Mutating a minibinder against a transcriptional regulator

The target is a transcriptional regulator, and the binder is a helical minibinder of 81 residues. The site lies mostly on the target's helices, with a short stretch of strand and loop alongside.

Target sequence: MPEEMAEPEETEGSTRMSDPEPELEIVHLLRAVTVELGAHSARFAQRNGMHPTDVRALIALMDAARAGEATTAGHLGAALGLNSAGTTALVDRLERAGHVRRVRDERDRRRVTVEVDERAVALGWSHFGPLIGRAVELLRGYDERELAAIRGFLTGVREAAADDGREPRHNEPG

Starting binder sequence: SLEGMSKEELEEEARRSAREAYERTRRRAEELADSDSEEGKAARQKYSAVEYMKEETKEAIKSGFISKSVLRGYIRPFQSQ

This is the structural model for those sequences.
């Protein structure tokens, strides 16, 4: 007795498009994530009358403090890619809003550090804390090997992005 | 009040307030451990956020550079948890 083929023959609806590779899908998701995180930070800036660069500055100051580094206005400006005038405008704006304070050395007026005000720290926690909590909770679903892989990928992308952005600034004549 | 404390007193208060907030949020998350409700999800997320902030505070104190202003900024959110 003849055996029937289990598979029906359909039109060859073949597309020449291949299925997306998982690597490309993850890169597309990373881009989508950066868009969403940018929007989240923008809402913080908007709610507090801040420029987006102001939020970046506050984050940089907190990161430096956690790392045990004093932050001068010059160091902050360099970290944000600002020239001297842009740095002064940024720090002035943050100080007027009460988010930072300049701290001068009494014996060396050339040494001024920038410190974050406690209210700005609390505002940041209130806004970013829930997002951080959701992210940490998601990560708890992974084992050690999976977490190591995620860490490796994110570290690699961060390093690639930072390296690409370190081209020297060109000084132009006034 | 935090305004009169030395840096060392603020560091100890930061450790204590972080530990207390961590324990409160952990207990609440445990009370709702089997719940898929929005309340249960929020409790777990708050617990995780407090744990993250507790670890950030620990690292900042270990660094030795953190200012009194930043310490007070860490303490106040913990006190409100």
């Amino acid at each position: 007795m003849p055996e029937e083929m289990a598979e029906p023959e359909e039109t060859e609806g073949s597309t020449r498009m291949s299925d997306p590779e998982p690597e490309l899908e993850i890169v597309h998701l990373l881009r989508a994530v950066t868009v969403e995180l940018g929007a989240h930070s923008a809402r913080f800036a908007q709610r507090n009358g801040m420029h987006p660069t102001d939020v970046r500055a506050l984050i940089a100051l907190m990161d430096a403090a956690r790392a045990g580094e004093a932050t001068t206005a010059g160091h902050l400006g360099a970290a944000l890619g600002l020239n001297s005038a842009g740095t002064t405008a940024l720090v002035d704006r943050l100080e007027r809003a009460g988010h930072v304070r300049r701290v001068r050395d009494e014996r060396d007026r050339r040494r001024v550090t920038v410190e974050v005000d406690e209210r700005a720290v609390a505002l940041g926690w209130s806004h970013f804390g829930p997002l951080i909590g959701r992210a940490v909770e998601l990560l708890r679903g992974y084992d050690e090997r999976e977490l190591a892989a995620i860490r490796g990928f994110l570290t690699g992308v961060r390093e690639a992005a930072a390296d690409d952005g370190r081209e020297p600034r060109h000084n132009e004549p006034g | 009040s935090l305004e009169g404390m030395s840096k060392e007193e603020l560091e100890e208060e930061a450790r204590r307030s972080a530990r207390e907030a961590y324990e409160r949020t952990r207990r609440r998350a445990e009370e709702l451990a089997d719940s898929d409700s929005e309340e249960g999800k929020a409790a777990r997320q708050k617990y995780s956020a407090v744990e993250y902030m507790k670890e950030e505070t620990k690292e900042a104190i270990k660094s030795g550079f953190i200012s009194k202003s930043v310490l007070r900024g860490y303490i106040r959110p913990f006190q409100s948890q």

The binder's second helix runs along the target's Trp125 to Arg140 and also reaches Arg66. Its third helix faces the target's Met62 and Glu118 to Trp125, and the loop between these helices lies near the target's Gly68. All structures and binding effects here are computed, and only experiments could confirm them. Each variant is built on, and compared with, the best design so far, called the reference.

The first variant carries F65R. The binder's Phe65, in the connecting loop, rests against the target's Ala65, Gly68, Glu69 and Ala70. The short version for F65R: likely better binding. Arg65 keeps touching Gly68 and forms a hydrogen bond to its backbone, while the binder's Val70 picks up the target's Ala65. A loop with available backbone polar groups may suit a hydrogen-bond donor better than an aromatic ring. This variant becomes the reference.

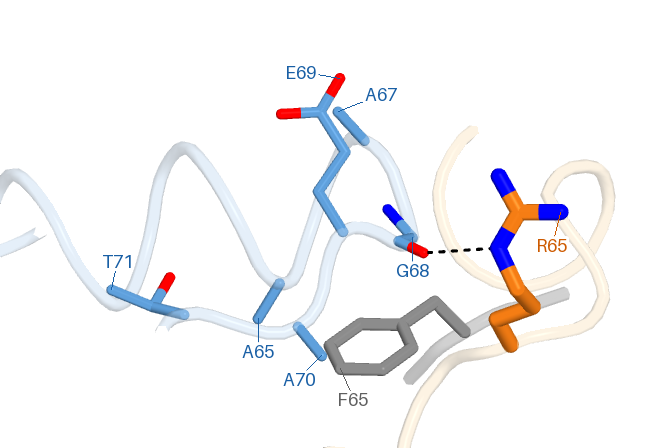
F65R near the target's Ala65, Gly68, Glu69 and Ala70, with the old side chain gray, the new one orange and target residues blue. Throughout, dashed lines are the polar contacts of just the one model drawn; the discussion ignores those that don't recur across predictions.

Next come Q45Y and E51Q together, both in the second helix. The binder's Gln45 lies against the target's Arg134, and its Glu51 forms a salt bridge with the target's Arg140. The predicted effect on affinity is beneficial. Tyr45 spans both Arg134 and Glu137, Gln51 holds Arg140 through a hydrogen bond, and the Val70 contact disappears. A ring can lie across the hydrocarbon stems of long charged side chains, which may help here, but this variant cannot divide the credit. Both mutations are carried forward.

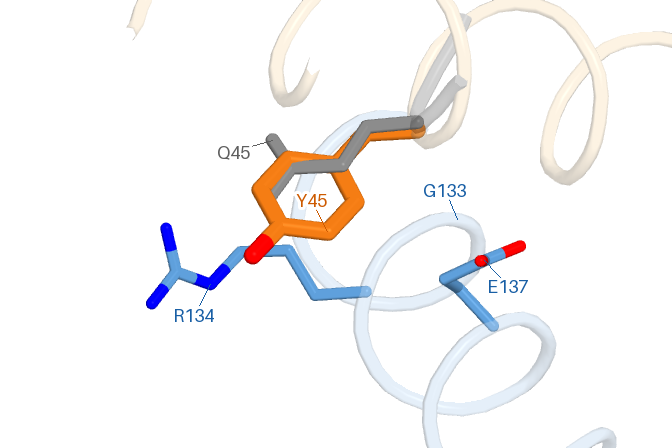
Q45Y beside the target's Gly133, Arg134 and Glu137.

Y45S replaces that same tyrosine, which covers the target's Arg134 and Glu137. With Y45S, the binder is predicted to grip the target worse. Ser45 only grazes Pro130, Gly133 and Arg134, and the binder's Glu56 loses its close packing with the target's Arg66. Serine is probably too short to cover the surface that the ring does, so Tyr45 stays.

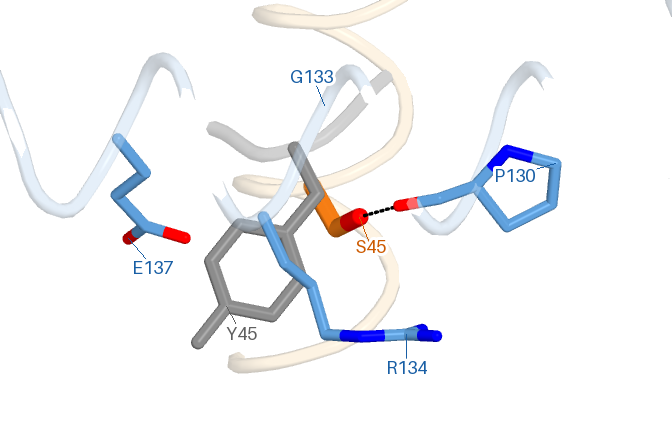
Y45S with the target's Pro130, Gly133, Arg134 and Glu137.

E56D shortens an acidic side chain in the second helix. In the reference, Glu56 leans on the target's Arg66 and forms a salt bridge with it. When E56D is introduced, modeled binding holds steady. Asp56 keeps both interactions, suggesting that the flexible arginine can meet a carboxylate at either length. The reference retains Glu56.

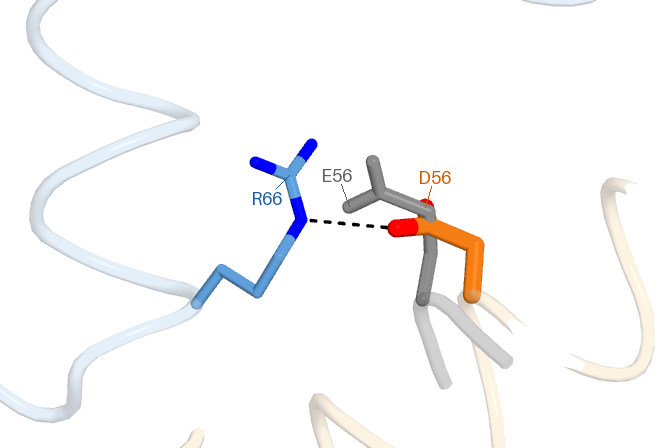
E56D next to the target's Arg66.

S48G removes a side chain from the second helix. The binder's Ser48 sits against the target's Gly133 and Val136 and hydrogen-bonds to Glu137 and Arg140. This mutation is flagged as probably tighter than the reference in the prediction. Gly48 makes only faint contact with Gly133, Val136 and Arg140, so the contacts do not explain the gain. One possibility is that the helices settle together more comfortably with nothing between them. Gly48 joins the reference.

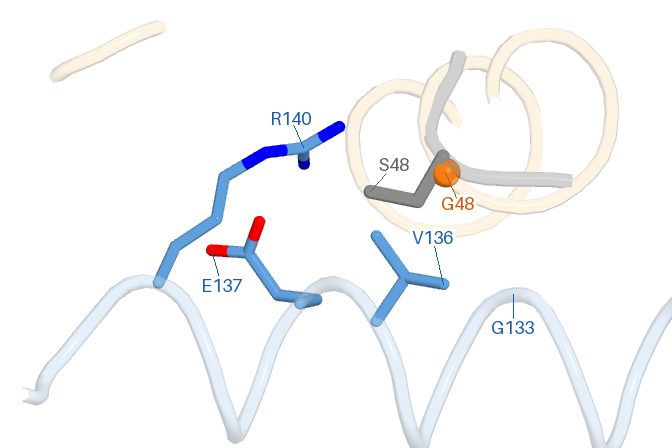
S48G facing the target's Gly133, Val136, Glu137 and Arg140.

S67D puts a negative charge in the connecting loop, where the binder's Ser67 lightly brushes the target's Glu115. Modeling suggests that, upon S67D, the binder loses a great deal of affinity. Asp67 forms a salt bridge with the target's Arg101, but it also sits close to Glu115. Repulsion between the acids may outweigh the new pairing, a reminder to consider every charged neighbor of a position. Ser67 is kept.

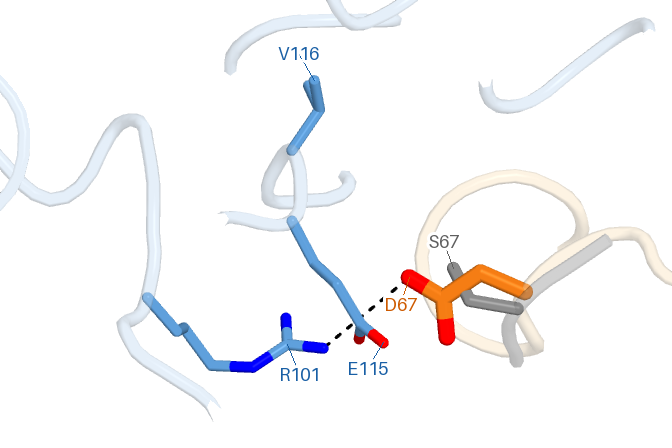
S67D among the target's Arg101, Glu115 and Val116.

Q51I swaps a polar residue for a branched hydrophobic one. The binder's Gln51 is hydrogen-bonded to the target's Arg140. The short version for Q51I: binding is expected to be far worse. The variant cannot be placed reliably on the target, so its contacts are unknown. Glutamate and glutamine both offer Arg140 an oxygen and isoleucine does not, which may account for the loss. The reference keeps Gln51.

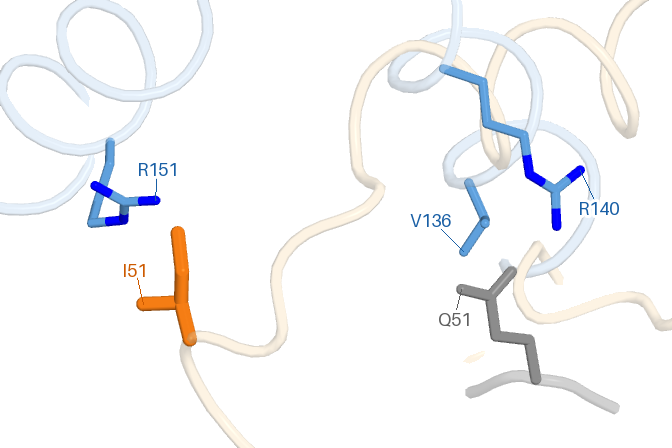
Q51I laid onto the earlier design's pose, with the target's Val136, Arg140 and Arg151.

G73F adds a ring to the third helix, where the binder's Gly73 just skims the target's Glu118, Val121 and Ala122. The computed effect on affinity is strongly detrimental. Phe73 presses against Met62, Glu118 and Val121. Elsewhere, the binder's Tyr45 and Arg76 gain contact with the target's Gly133 and Glu118, respectively, while its Pro77 loses Ala122. The ring probably acts as a wedge between closely spaced helices, so added contact need not mean a better fit. The mutation is dropped.

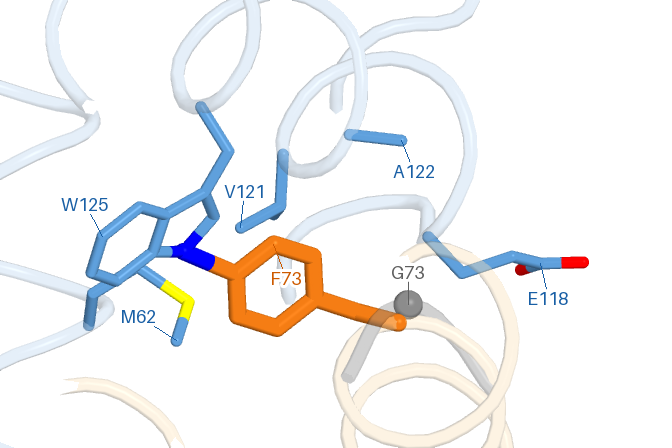
G73F with the target's Met62, Glu118, Val121, Ala122 and Trp125.

M53L alters a second-helix methionine that rests on the target's Trp125. With M53L, the binder is expected to grip the target about the same. Leu53 also rests on Trp125, although the binder's Pro77 again loses the target's Ala122. The broad indole ring seems to accept either hydrophobic partner. Met53 remains in the reference.

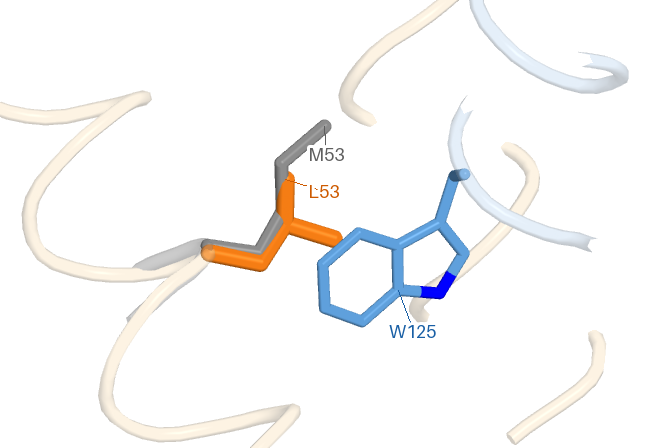
M53L beside the target's Trp125.

G73L places an aliphatic side chain where the binder's Gly73 passes close to the target's Glu118, Val121 and Ala122. When G73L is introduced, predicted binding declines sharply. Leu73 meets Glu118 and Val121, but the binder's Arg65 loses its hydrogen bond to the target's Gly68, and its Ser69 loses one to Arg101. The binder's Glu3 also moves away from Glu118. Since leucine and phenylalanine both fare badly, bulk is the likely problem, and Gly73 stays.

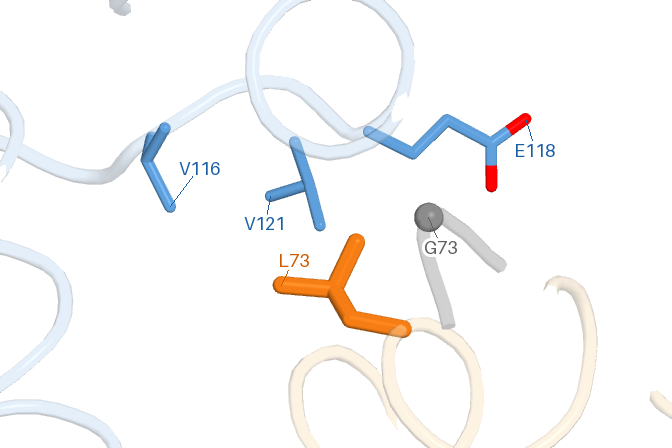
G73L near the target's Val116, Glu118 and Val121.

M53P returns to the binder's Met53 and its contact with the target's Trp125. The prediction flags M53P as probably much looser than the reference. No trustworthy arrangement of the complex emerges. Proline lacks the backbone amide hydrogen that a helix relies on, so it may distort the second helix, which supplies much of the interface. The reference is unchanged.

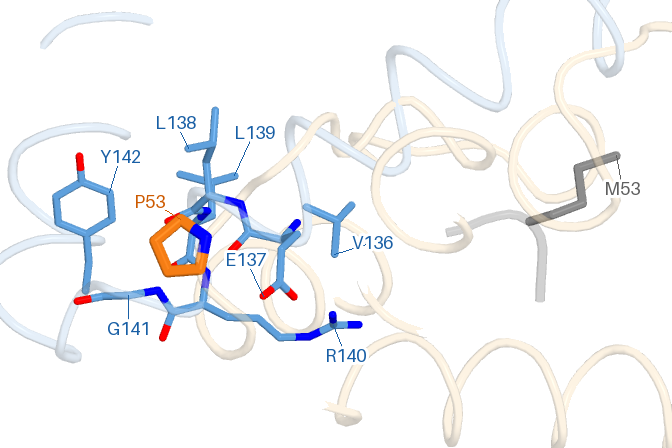
M53P laid onto the earlier design's pose, with target residues Val136 through Tyr142.

E3Q and R72F arrive together. The binder's Glu3, in a loop near its amino terminus, lies close to the like-charged Glu118 of the target, while Arg72 in the third helix lies along Glu118 and forms a salt bridge with it. Modeling suggests that the binder loses much of its affinity with this pair. Its position on the target becomes too uncertain for contacts to be read. Removing the salt bridge is a plausible cause, since neutralizing Glu3 should ease repulsion, but neither mutation is tested alone. Neither is carried forward.

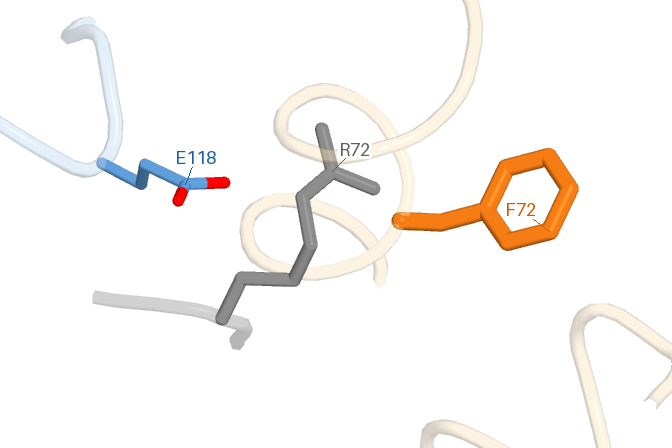
R72F laid onto the earlier design's pose, next to the target's Glu118.

P77V changes the third helix where the binder's Pro77 nestles against the target's Ala122 and Trp125. The short version for P77V: the prediction favors better binding. Val77 touches the same residues, and the binder's Ser69 gives up its hydrogen bond to the target's Arg101. The contacts offer no clear explanation. Valine may fit this hydrophobic patch better, or its backbone amide may steady the helix. This variant becomes the reference.

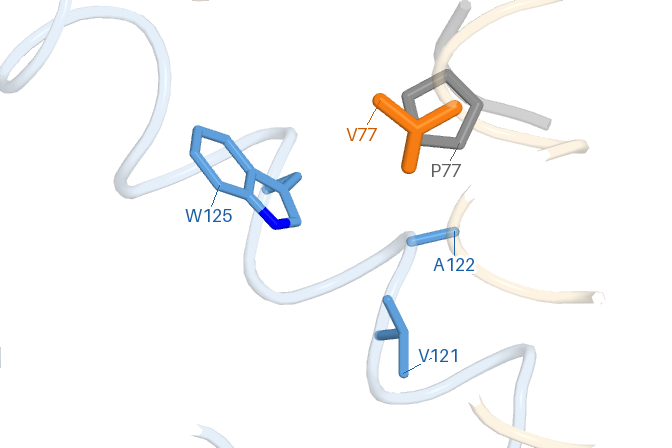
P77V against the target's Val121, Ala122 and Trp125.

A60Y and R76W introduce aromatic residues into the second and third helices. The binder's Ala60 touches the target's Arg66, and its Arg76 lies against Glu118 in a salt bridge. No effect on affinity is expected. Tyr60 contacts Met62, Ala65 and Arg66 and hydrogen-bonds to the Met62 backbone, whereas Trp76 hardly reaches Glu118. The binder's Glu59 and Val70 gain contact with the target's Arg66 and Met62, respectively, and its Ser69 loses a hydrogen bond to the Glu118 backbone. Gains and losses may cancel, though the separate effects are unknown. Both mutations are set aside.

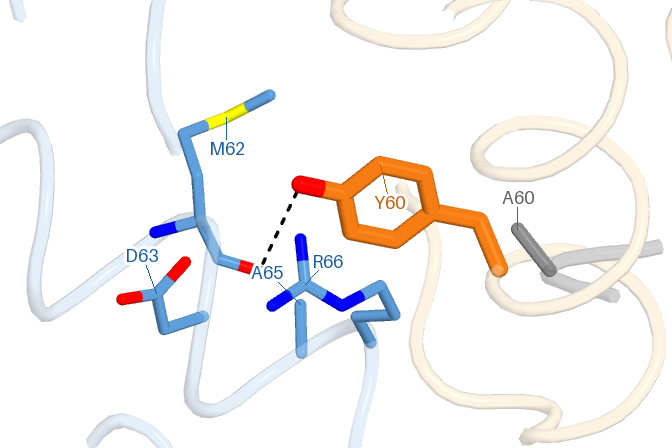
A60Y with the target's Met62, Asp63, Ala65 and Arg66.

M53A trims the binder's Met53, which lies on the target's Trp125, to a methyl group. With M53A, the modeled binder grips the target about as well as before. Ala53 still reaches Trp125, while the binder's Tyr74 loses the target's Val121. Methionine, leucine and alanine all suit a helix and perform alike, unlike proline, so backbone shape probably matters more here than side-chain size. Met53 is retained.

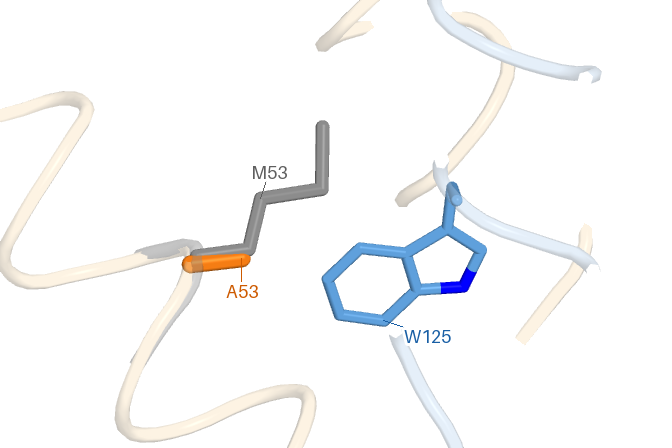
M53A next to the target's Trp125.

Y47Q and Y74W change aromatic residues in the second and third helices. The binder's Tyr47 lies against the target's Arg140, and its Tyr74 against Met62 and Val121. When both are introduced, computed binding holds steady. Gln47 hydrogen-bonds to Arg140, and Trp74 keeps Met62 but not Val121. Each change may be tolerated, or one may offset the other. The reference keeps both tyrosines.

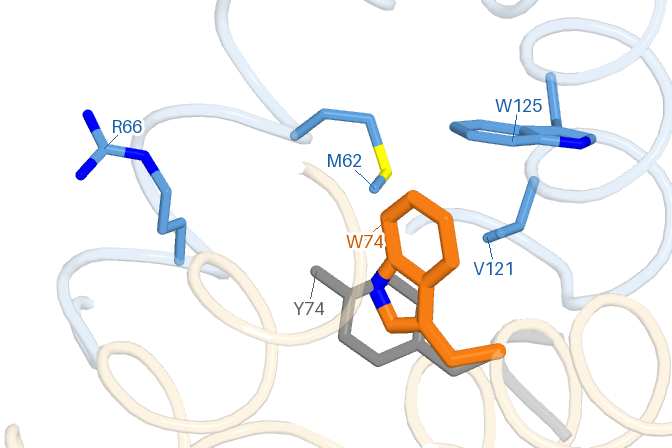
Y74W among the target's Met62, Arg66, Val121 and Trp125.

The best design overall is the P77V variant, which combines Q45Y, S48G, E51Q, F65R and P77V. It is predicted to bind far better than the starting design, and its interface is modeled with confidence. Arg65 still touches the target's Gly68, although its earlier hydrogen bond is absent.

Final binder sequence: SLEGMSKEELEEEARRSAREAYERTRRRAEELADSDSEEGKAARYKYGAVQYMKEETKEAIKSGRISKSVLRGYIRVFQSQ

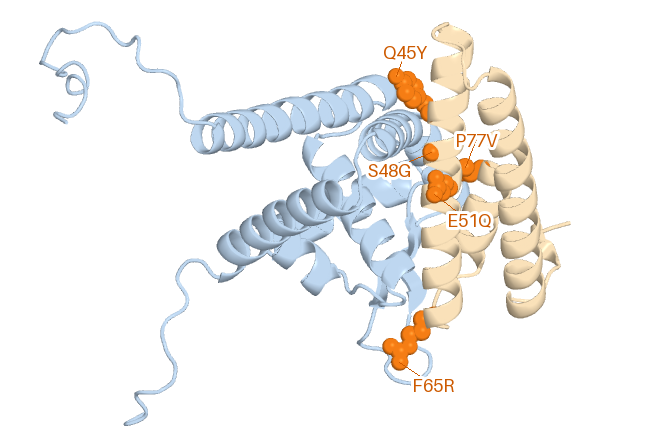
The whole final complex, with the target pale blue, the binder pale orange and side chains that differ from the start as orange spheres.

For this target, the predictions favor a close fit between helices, bordered by polar partners for its charged residues. Along the binder's second helix, they favor a broad side chain such as Tyr45 over the target's Arg134 and Glu137, glycine at 48, and a hydrogen-bond acceptor at 51 for Arg140. Either acid at binder position 56 serves the target's Arg66, and methionine, leucine or alanine at 53 serves Trp125. In the loop, arginine is preferred to phenylalanine at 65.

Along the third helix, the predictions favor keeping Gly73 and placing valine at 77 against the target's Ala122 and Trp125. The best design also has Tyr74 on Met62 and Val121, and Arg72 and Arg76 paired with Glu118, though these positions are never changed alone. The predictions argue against bulk at binder position 73, proline at 53, isoleucine at 51, shrinking 45 to serine, the combination of E3Q and R72F, and an acid at 67 beside the target's Glu115.